User: Which surface of the target does this nanobody cover? The target is a zinc ribbon domain-containing protein from Eubacteriales, possibly just one domain of it.

Target: MMDAVKSVSTIRNFMGNAGRNTCNEYLYEALKDADEALQRQIPQKTKEETFDKDMKIGHVVFKAGTKVHHCPECLSMVTCSNNFCNRCGQALIW

Starting nanobody: QVQLVESGGGVVQTGDSLMLSCTVSGHPLEFLPVGWFRQTPRKQREFVAAISFFGGSTIYGNSVKGRFTVSRDNAKNMVYLRMNSLKPEDTAVYFCAVTDDPYASMRETGEGLYWGQGTQVTVSS

Folding the sequences together gives this model.
Amino acid sequence: MMDAVKSVSTIRNFMGNAGRNTCNEYLYEALKDADEALQRQIPQKTKEETFDKDMKIGHVVFKAGTKVHHCPECLSMVTCSNNFCNRCGQALIW
Amino acid sequence: QVQLVESGGGVVQTGDSLMLSCTVSGHPLEFLPVGWFRQTPRKQREFVAAISFFGGSTIYGNSVKGRFTVSRDNAKNMVYLRMNSLKPEDTAVYFCAVTDDPYASMRETGEGLYWGQGTQVTVSS
């Protein structure tokens, strides 16, 4: 099976060489959408922040010293049970 | 009630830099992730950049990555967007937006965002 990294590279190489000039606008836009979707299957490391004081965000209280993690693609908070971001579908590495 | 005011827009030339500001009132900024979006008359709002609660995490749209920088000063309730190497394609009305939902996607324009009125940026050839 071709992995997502190789698939993205292949699509981008086609679109960068002659693809924009040789495919209709619908096909070009479909390939752009496919590229974006495939990129989310390439795992990215979560981004970590530590609260420096007690904070209430929405209905949740976070104590000083608490470490939280964000999706690197959309900044939604994620937990270690998430293999993918629930909001944007980005694959996560912990 | 949360209110946002963007400022700093104007007319500039290709290659110039510009810094936009977003003032947030009615809620402490340190509890709010903040995003920047832009809109032209014929297109839907495009995600530009976003910054997490403390500024430890930033994300950028592909068309502005490497050229734009988002930052925040929570003590002043201000968020900034520094735009370098401006292109005519960057011409748009720029909006800041906030949410108090820590699980919201900052890339989406859907429910859960509070918007400012926008500031016009025009980049001449």

Model: It covers strands and loops spanning the target's Lys47 to Gly58, plus His70, Pro72 to Met77, and Arg87. All structures and outcomes here come from computation, not experiment. Numbering is sequential along each chain, with no antibody scheme. Mutated residues are always the binder's, and the partners they touch are the target's.

User: The first candidate has Tyr103 to Gln and Ser105 to Gly, in CDR3. Tyr103 rests on Met77 and hydrogen-bonds through its backbone to Ser76 and Arg87; Ser105 touches Cys74. Is predicted binding stronger or weaker than for the starting design, our baseline?

Model: Weaker. Gln103 keeps the hydrogen bonds but leaves Met77, and Gly105 only grazes the target. Lost packing is the likely cost.

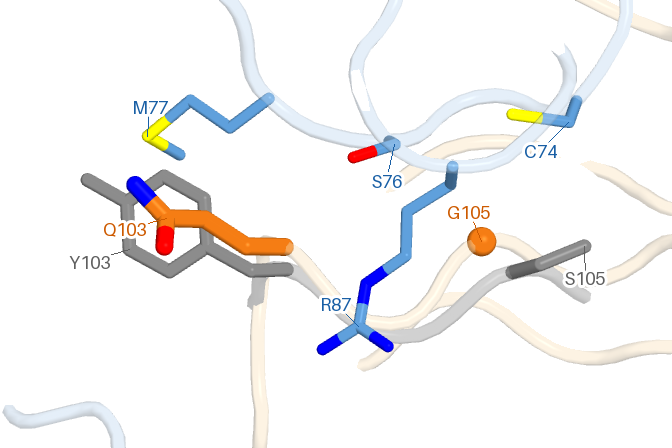
Tyr103 to Gln and Ser105 to Gly near Cys74, Met77 and Arg87, with old side chains gray, new ones orange and target residues blue. Dashes in these pictures mark polar contacts in a single prediction; the discussion ignores those that don't recur across predictions.

User: Thr58 in CDR2 makes a backbone hydrogen bond to Lys47, while Ala104 in CDR3 skims the target. Are Thr58 to Asp and Ala104 to Trp predicted to be favourable?

Model: They look neutral, so the baseline stays. Asp58 loses contact and binder Phe53 leaves His70, but Trp104 and binder Glu108 both engage Arg87, perhaps compensating.

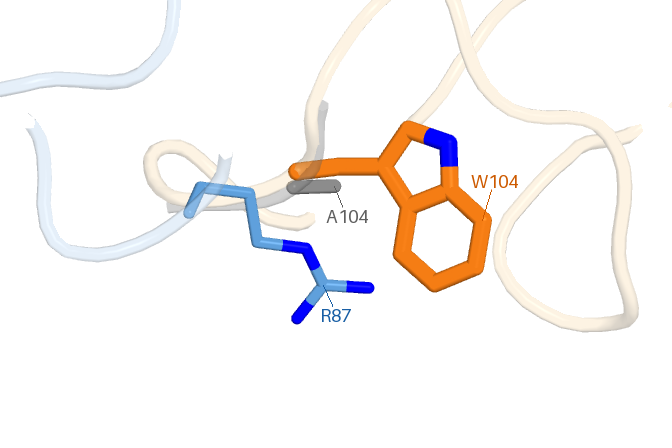
Ala104 to Trp beside target Arg87.

User: Gly56's backbone bonds to Glu49. Arg107, near the target's Arg40, lies against Cys74 and holds Glu73 by a salt bridge and a hydrogen bond. True or false: Gly56 to Ser with Arg107 to Asp weakens predicted binding.

Model: True, greatly. No reliable pose emerges. Asp107 may repel Glu73, though losing the flexible glycine could also matter.

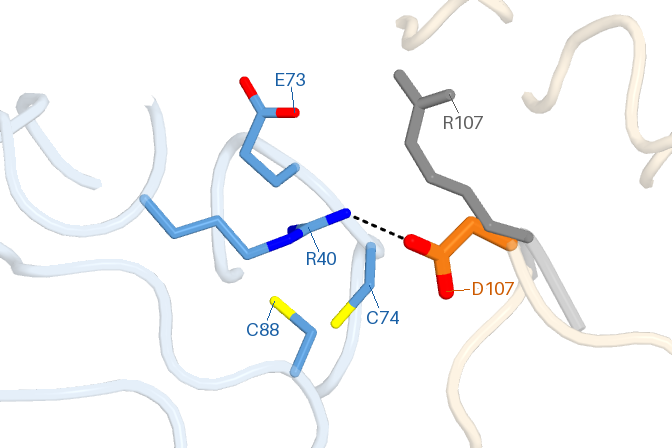
Arg107 to Asp with target Arg40, Glu73 and Cys74.

User: Ser57 touches Lys47, and Arg107 pairs with Glu73. Would ordering Ser57 to Ile with Arg107 to Ser give me a better predicted binder?

Model: No, a worse one. Ile57 adds contacts with Glu49, His70 and Leu75, and Ser107 still bonds to Glu73's backbone. The missing salt bridge may outweigh those gains.

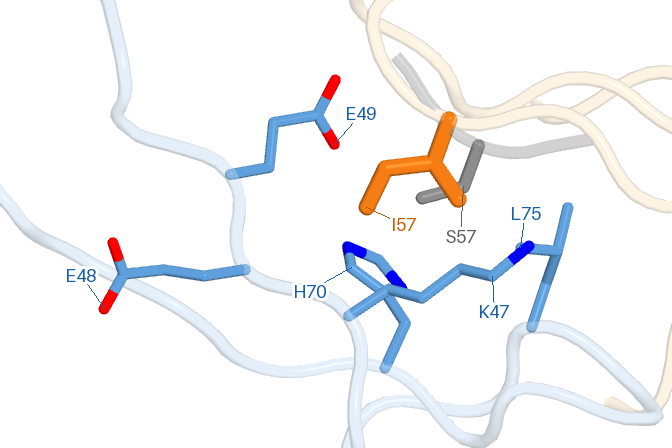
Ser57 to Ile among target Lys47, Glu49, His70 and Leu75.

User: Next are Glu30 to Lys, Gly55 to Ser and Pro102 to Thr. Glu30 in CDR1 pairs with Lys53, Gly55 grazes Glu49, and Pro102 contacts Ile57 and Met77. Stronger or weaker in the model?

Model: Weaker. Ser55 bonds to Glu49 and Thr102 keeps proline's contacts, but Lys30 faces the like-charged Lys53. Binder Phe53 also loses Ile57, His70 and Met77, a plausible cost.

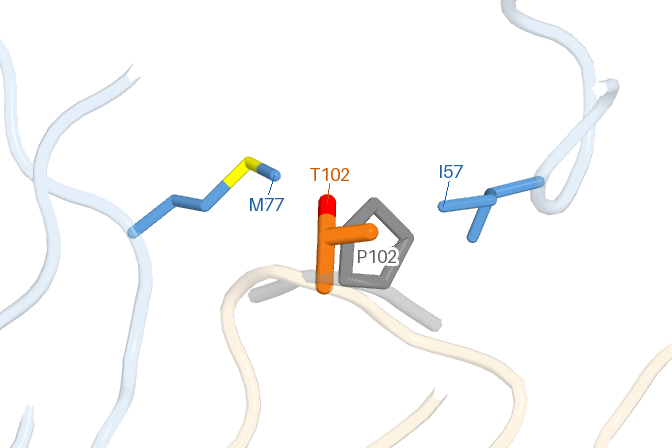
Pro102 to Thr against target Ile57 and Met77.

User: Gly56 bonds to Glu49, Ile59 covers Glu73 through Leu75, and Ser105 meets Cys74. State whether Gly56 to Glu, Ile59 to Val and Ser105 to Thr are favourable in prediction.

Model: Unfavourable. Thr105 reaches Arg87, but Glu56 puts a negative charge beside Glu49, the shorter Val59 loses Cys74, and binder Thr58 releases Lys47. Repulsion and thinner packing probably both contribute.

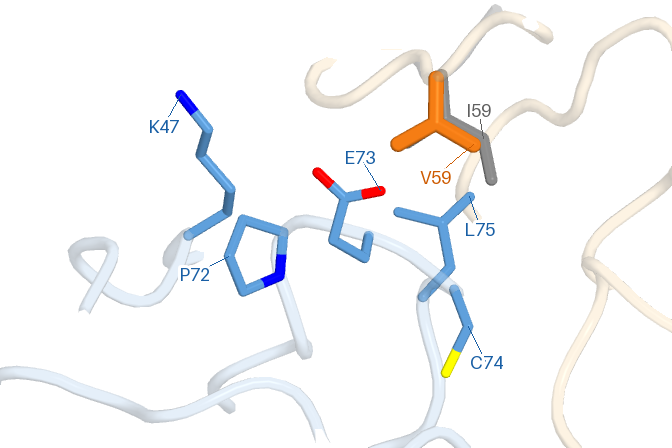
Ile59 to Val beside target Glu73, Cys74 and Leu75.

User: Phe53 nestles against Ile57, His70 and Met77, and Asp101 forms a salt bridge with Arg87. True or false: Phe53 to Tyr with Asp101 to Glu lowers predicted affinity.

Model: True, sharply, and the model cannot place the binder confidently. The added hydroxyl may not suit that largely nonpolar patch, or the longer acid may fit poorly.

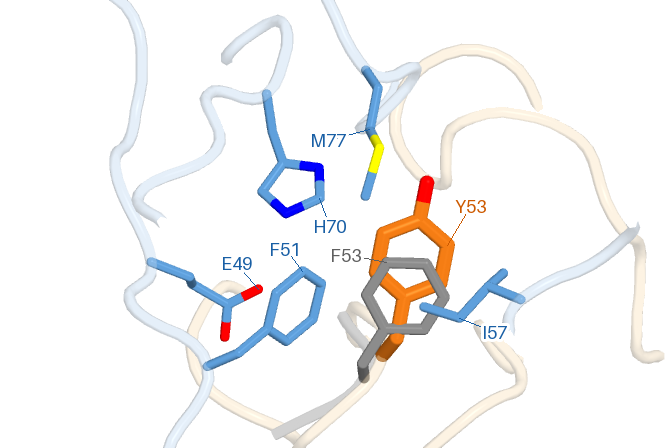
Phe53 to Tyr, overlaid on the baseline pose, near target Ile57, His70 and Met77.

User: Glu30 pairs with Lys53, Phe31 touches Met55, and Ile59 covers Glu73 through Leu75. Should I expect a better binder from Glu30 to Val, Phe31 to Leu and Ile59 to Leu?

Model: No, a worse one is predicted. Leu59 keeps the same partners, but neither Val30 nor Leu31 holds the target, and binder Thr58 loses Lys47. A loosened CDR1 may be responsible.

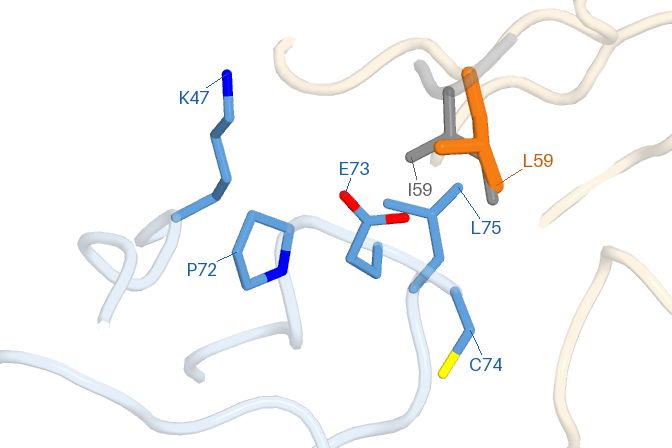
Ile59 to Leu beside target Glu73, Cys74 and Leu75.

User: Thr58 bonds to Lys47, and Arg107 grips Glu73. Which describes Thr58 to Ile with Arg107 to Leu: a stronger predicted binder or a weaker one?

Model: A far weaker one, without a dependable pose. Leucine offers Glu73 neither a charge nor a side-chain hydrogen bond, though Ile58 may share the blame.

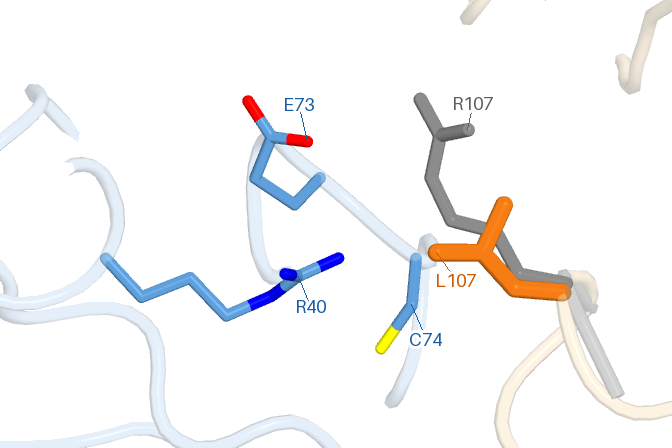
Arg107 to Leu near target Glu73 and Cys74.

User: Ser57 and Thr58 both contact Lys47. Is Ser57 to Trp with Thr58 to Asp computed to be favourable or unfavourable?

Model: Unfavourable. Trp57 touches Lys47 and Glu49 and bonds to Glu48's backbone, but Asp58 disengages and binder Gly56 loses Glu49. Since Asp58 also appears in a neutral candidate, I suspect the bulky ring.

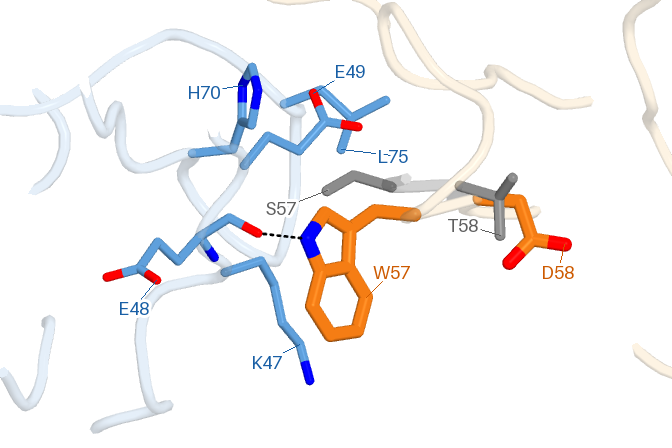
Ser57 to Trp and Thr58 to Asp near target Lys47, Glu48 and Glu49.

User: Glu30 pairs with Lys53, Pro33 has no lasting contact, and Ser57 touches Lys47. True or false: Glu30 to Arg, Pro33 to Lys and Ser57 to Ala weaken predicted binding.

Model: False, it becomes stronger, and this is the new baseline. Arg30 lies against Met55, Lys33 bonds to Leu75's backbone, and Ala57 meets Lys47 and His70. Binder Phe53 and Phe54 gain backbone bonds to Glu49. CDR2 may be seated more closely, but no single mutation can take the credit.

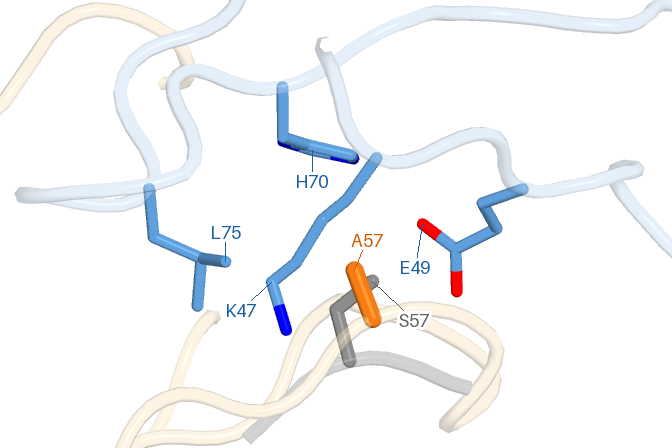
Ser57 to Ala near target Lys47, Glu49 and His70.

User: Now Ser52 bonds to Glu49 and touches His70, Arg107 still holds Glu73, and Glu111 has no steady partner. Do Ser52 to Gln, Arg107 to Glu and Glu111 to Pro give a better predicted binder?

Model: No, a much worse one, with no trustworthy placement. An acid facing Glu73 is again suspect, while Gln52 could crowd the interface and Pro111 could distort CDR3.

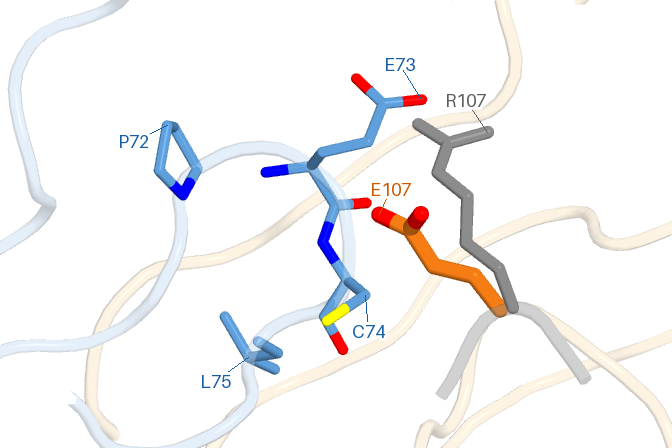
Arg107 to Glu, overlaid on the baseline pose, near target Glu73 and Cys74.

User: Gly55's backbone now bonds to Glu49, Ile59 contacts Lys47, Pro72, Cys74 and Leu75, and Arg107 pairs with Glu73. Is predicted binding stronger or weaker with Gly55 to Tyr, Ile59 to Asn and Arg107 to His?

Model: Far weaker, and the pose is unresolved. Tyrosine may crowd the turn, asparagine gives up nonpolar packing, and mostly uncharged histidine is a poor substitute for arginine.

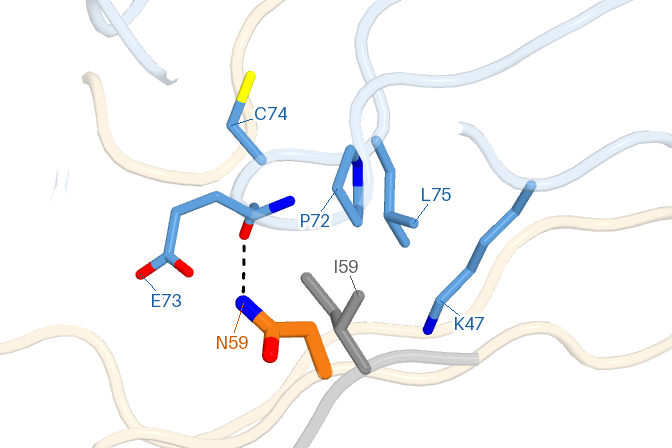
Ile59 to Asn among target Lys47, Pro72, Cys74 and Leu75.

User: Ile59 sits against Cys74 and Leu75, while Pro102 and Tyr103 both cover Met77. How does the model rate Ile59 to Phe, Pro102 to Gly and Tyr103 to Lys?

Model: Very unfavourable; it settles on no convincing complex. Removing both rings plausibly uncovers Met77 and loosens CDR3, and Phe59 may be too large.

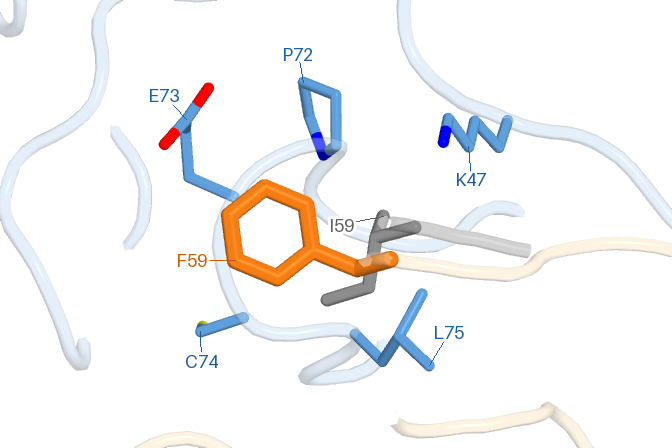
Ile59 to Phe beside target Pro72, Cys74 and Leu75.

User: Phe31 touches Met55, Ser52 bonds to Glu49, and Phe54 spreads over Glu49, Phe51, Asp52 and Met55. True or false: Phe31 to Val, Ser52 to Asn and Phe54 to Gln weaken predicted binding.

Model: False; it barely shifts, and the baseline stays. Val31 contacts Met55 through Ile57, and Asn52 touches Glu49 without the hydrogen bond. Gln54 keeps Phe51 and bonds to the backbones of Thr50 and Asp52, perhaps offsetting the Glu49 bonds lost by binder Gly55 and Gly56.

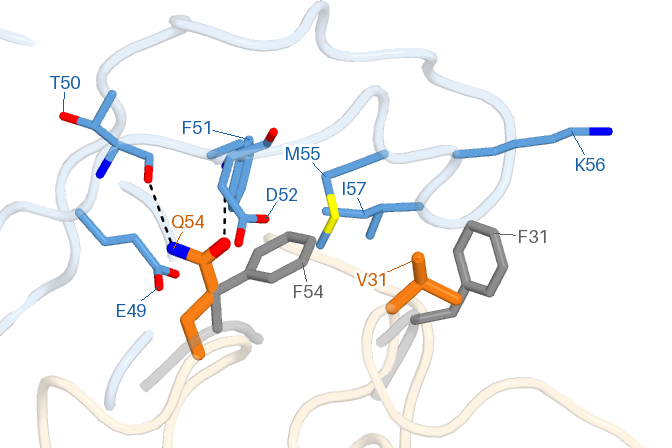
Phe54 to Gln and Phe31 to Val along target Glu49 to Asp52 and Met55 to Ile57.

User: Phe31 rests on Met55, and Tyr103 on Met77 beside Arg87. Would ordering Phe31 to Leu with Tyr103 to Arg improve predicted binding?

Model: No, it is far worse, with no credible pose. Arg103 may repel Arg87, and Leu31, which lost contact in an earlier candidate, could contribute.

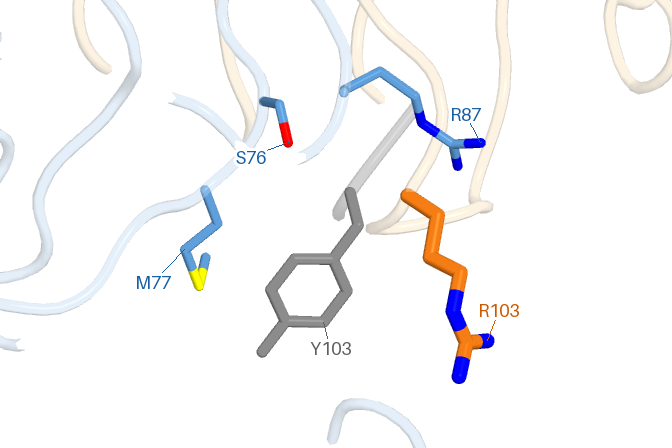
Tyr103 to Arg, overlaid on the baseline pose, near target Ser76, Met77 and Arg87.

User: Ile51 and Ala104 only brush the target, while Ile59 contacts Lys47, Pro72, Cys74 and Leu75. Are Ile51 to Met, Ile59 to Leu and Ala104 to Leu predicted to strengthen or weaken binding?

Model: Weaken it. Met51 and Leu104 remain marginal, and Leu59 trades Lys47 and Pro72 for Glu73. Binder Phe53 and Gly55 lose their bonds to Glu49, suggesting that CDR2 sits less well.

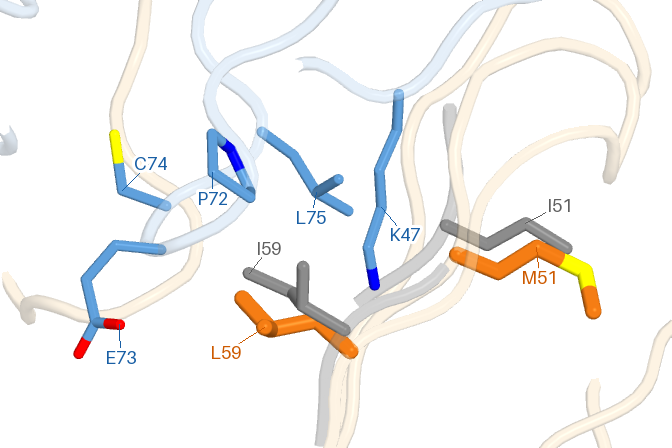
Ile59 to Leu and Ile51 to Met near target Lys47 and Pro72 to Leu75.

User: Ala57 touches Lys47 and His70, Asp101 now only grazes Arg87, and Pro102 contacts Ile57 and Met77. Are Ala57 to Met, Asp101 to Asn and Pro102 to Thr favourable in prediction?

Model: Strongly unfavourable. Met57 swaps His70 for Pro72 and Leu75, Asn101 disengages, and Thr102 loses Ile57. Binder Phe53 also loses Glu49 and Phe51. Added bulk and lost proline rigidity may together unseat the loops.

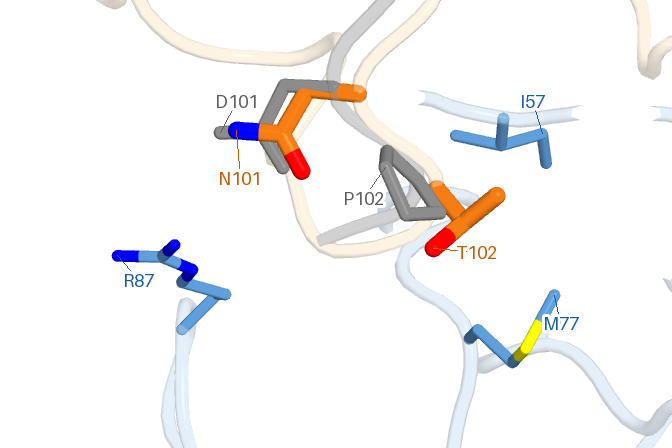
Pro102 to Thr and Asp101 to Asn near target Ile57, Met77 and Arg87.

User: Ser52 contacts Glu49 and His70, and Phe54 covers Phe51 and its neighbours. True or false: Ser52 to Thr with Phe54 to Leu weakens predicted binding.

Model: False, it becomes stronger, making this the baseline. Thr52 keeps both partners and adds Leu75, probably through its extra methyl. Leu54 retains Phe51 and the backbone bond to Glu49. Binder Arg30 gains a salt bridge with Asp52, perhaps using room the ring vacates.

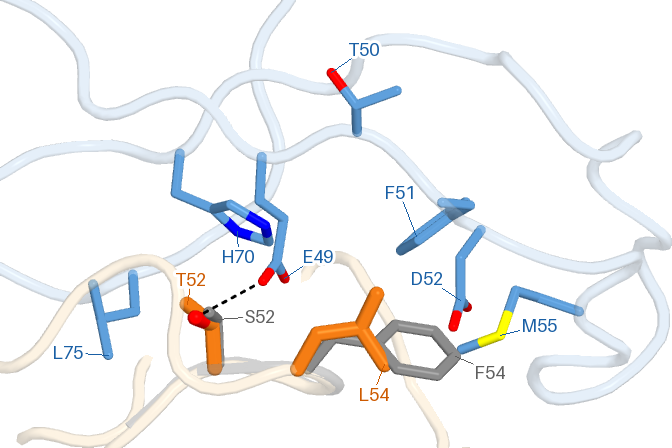
Phe54 to Leu and Ser52 to Thr near target Glu49, Phe51, His70 and Leu75.

User: Which design is best overall, and what does this target want?

Model: The best is that last candidate, carrying Glu30 to Arg, Pro33 to Lys, Ser52 to Thr, Phe54 to Leu and Ser57 to Ala. It is predicted to bind far better than the start, with moderate confidence in the interface.

Final nanobody: QVQLVESGGGVVQTGDSLMLSCTVSGHPLRFLKVGWFRQTPRKQREFVAAITFLGGATIYGNSVKGRFTVSRDNAKNMVYLRMNSLKPEDTAVYFCAVTDDPYASMRETGEGLYWGQGTQVTVSS

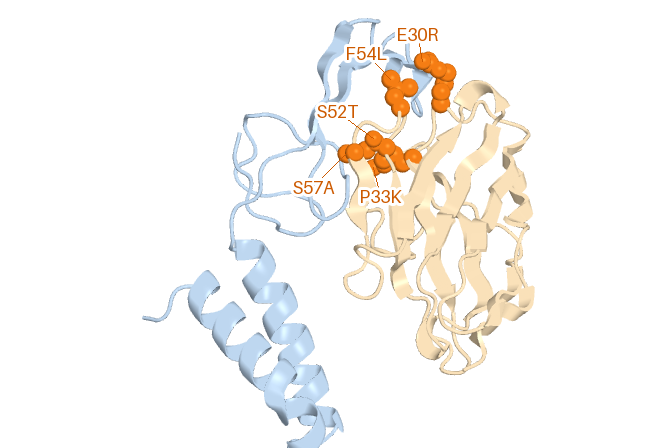
The whole final complex, target pale blue and binder pale orange, with side chains that differ from the start as orange spheres.

Model: Every candidate combines mutations, so individual preferences are inferences. The predictions favour a compact CDR2 hydrogen-bonded to the target's Glu49 and Lys47: a small hydroxyl residue at 52, glycines at 55 and 56, and alanine at 57. Position 54 tolerates more variety. Binder Phe53 supplies packing against Phe51, Ile57 and His70, and Ile59 against Cys74 and Leu75.

In CDR1, they favour Arg30 reaching the target's Asp52, Phe31 against Met55, and Lys33 bonding to Leu75's backbone. In CDR3, they favour the rings of Pro102 and Tyr103 over Met77, and Arg107 paired with Glu73.

They argue against bulk at binder position 57, acids facing the target's Glu49 or Glu73, positive charge at 103 beside Arg87, and replacing the binder's Ile59, Pro102 or Arg107.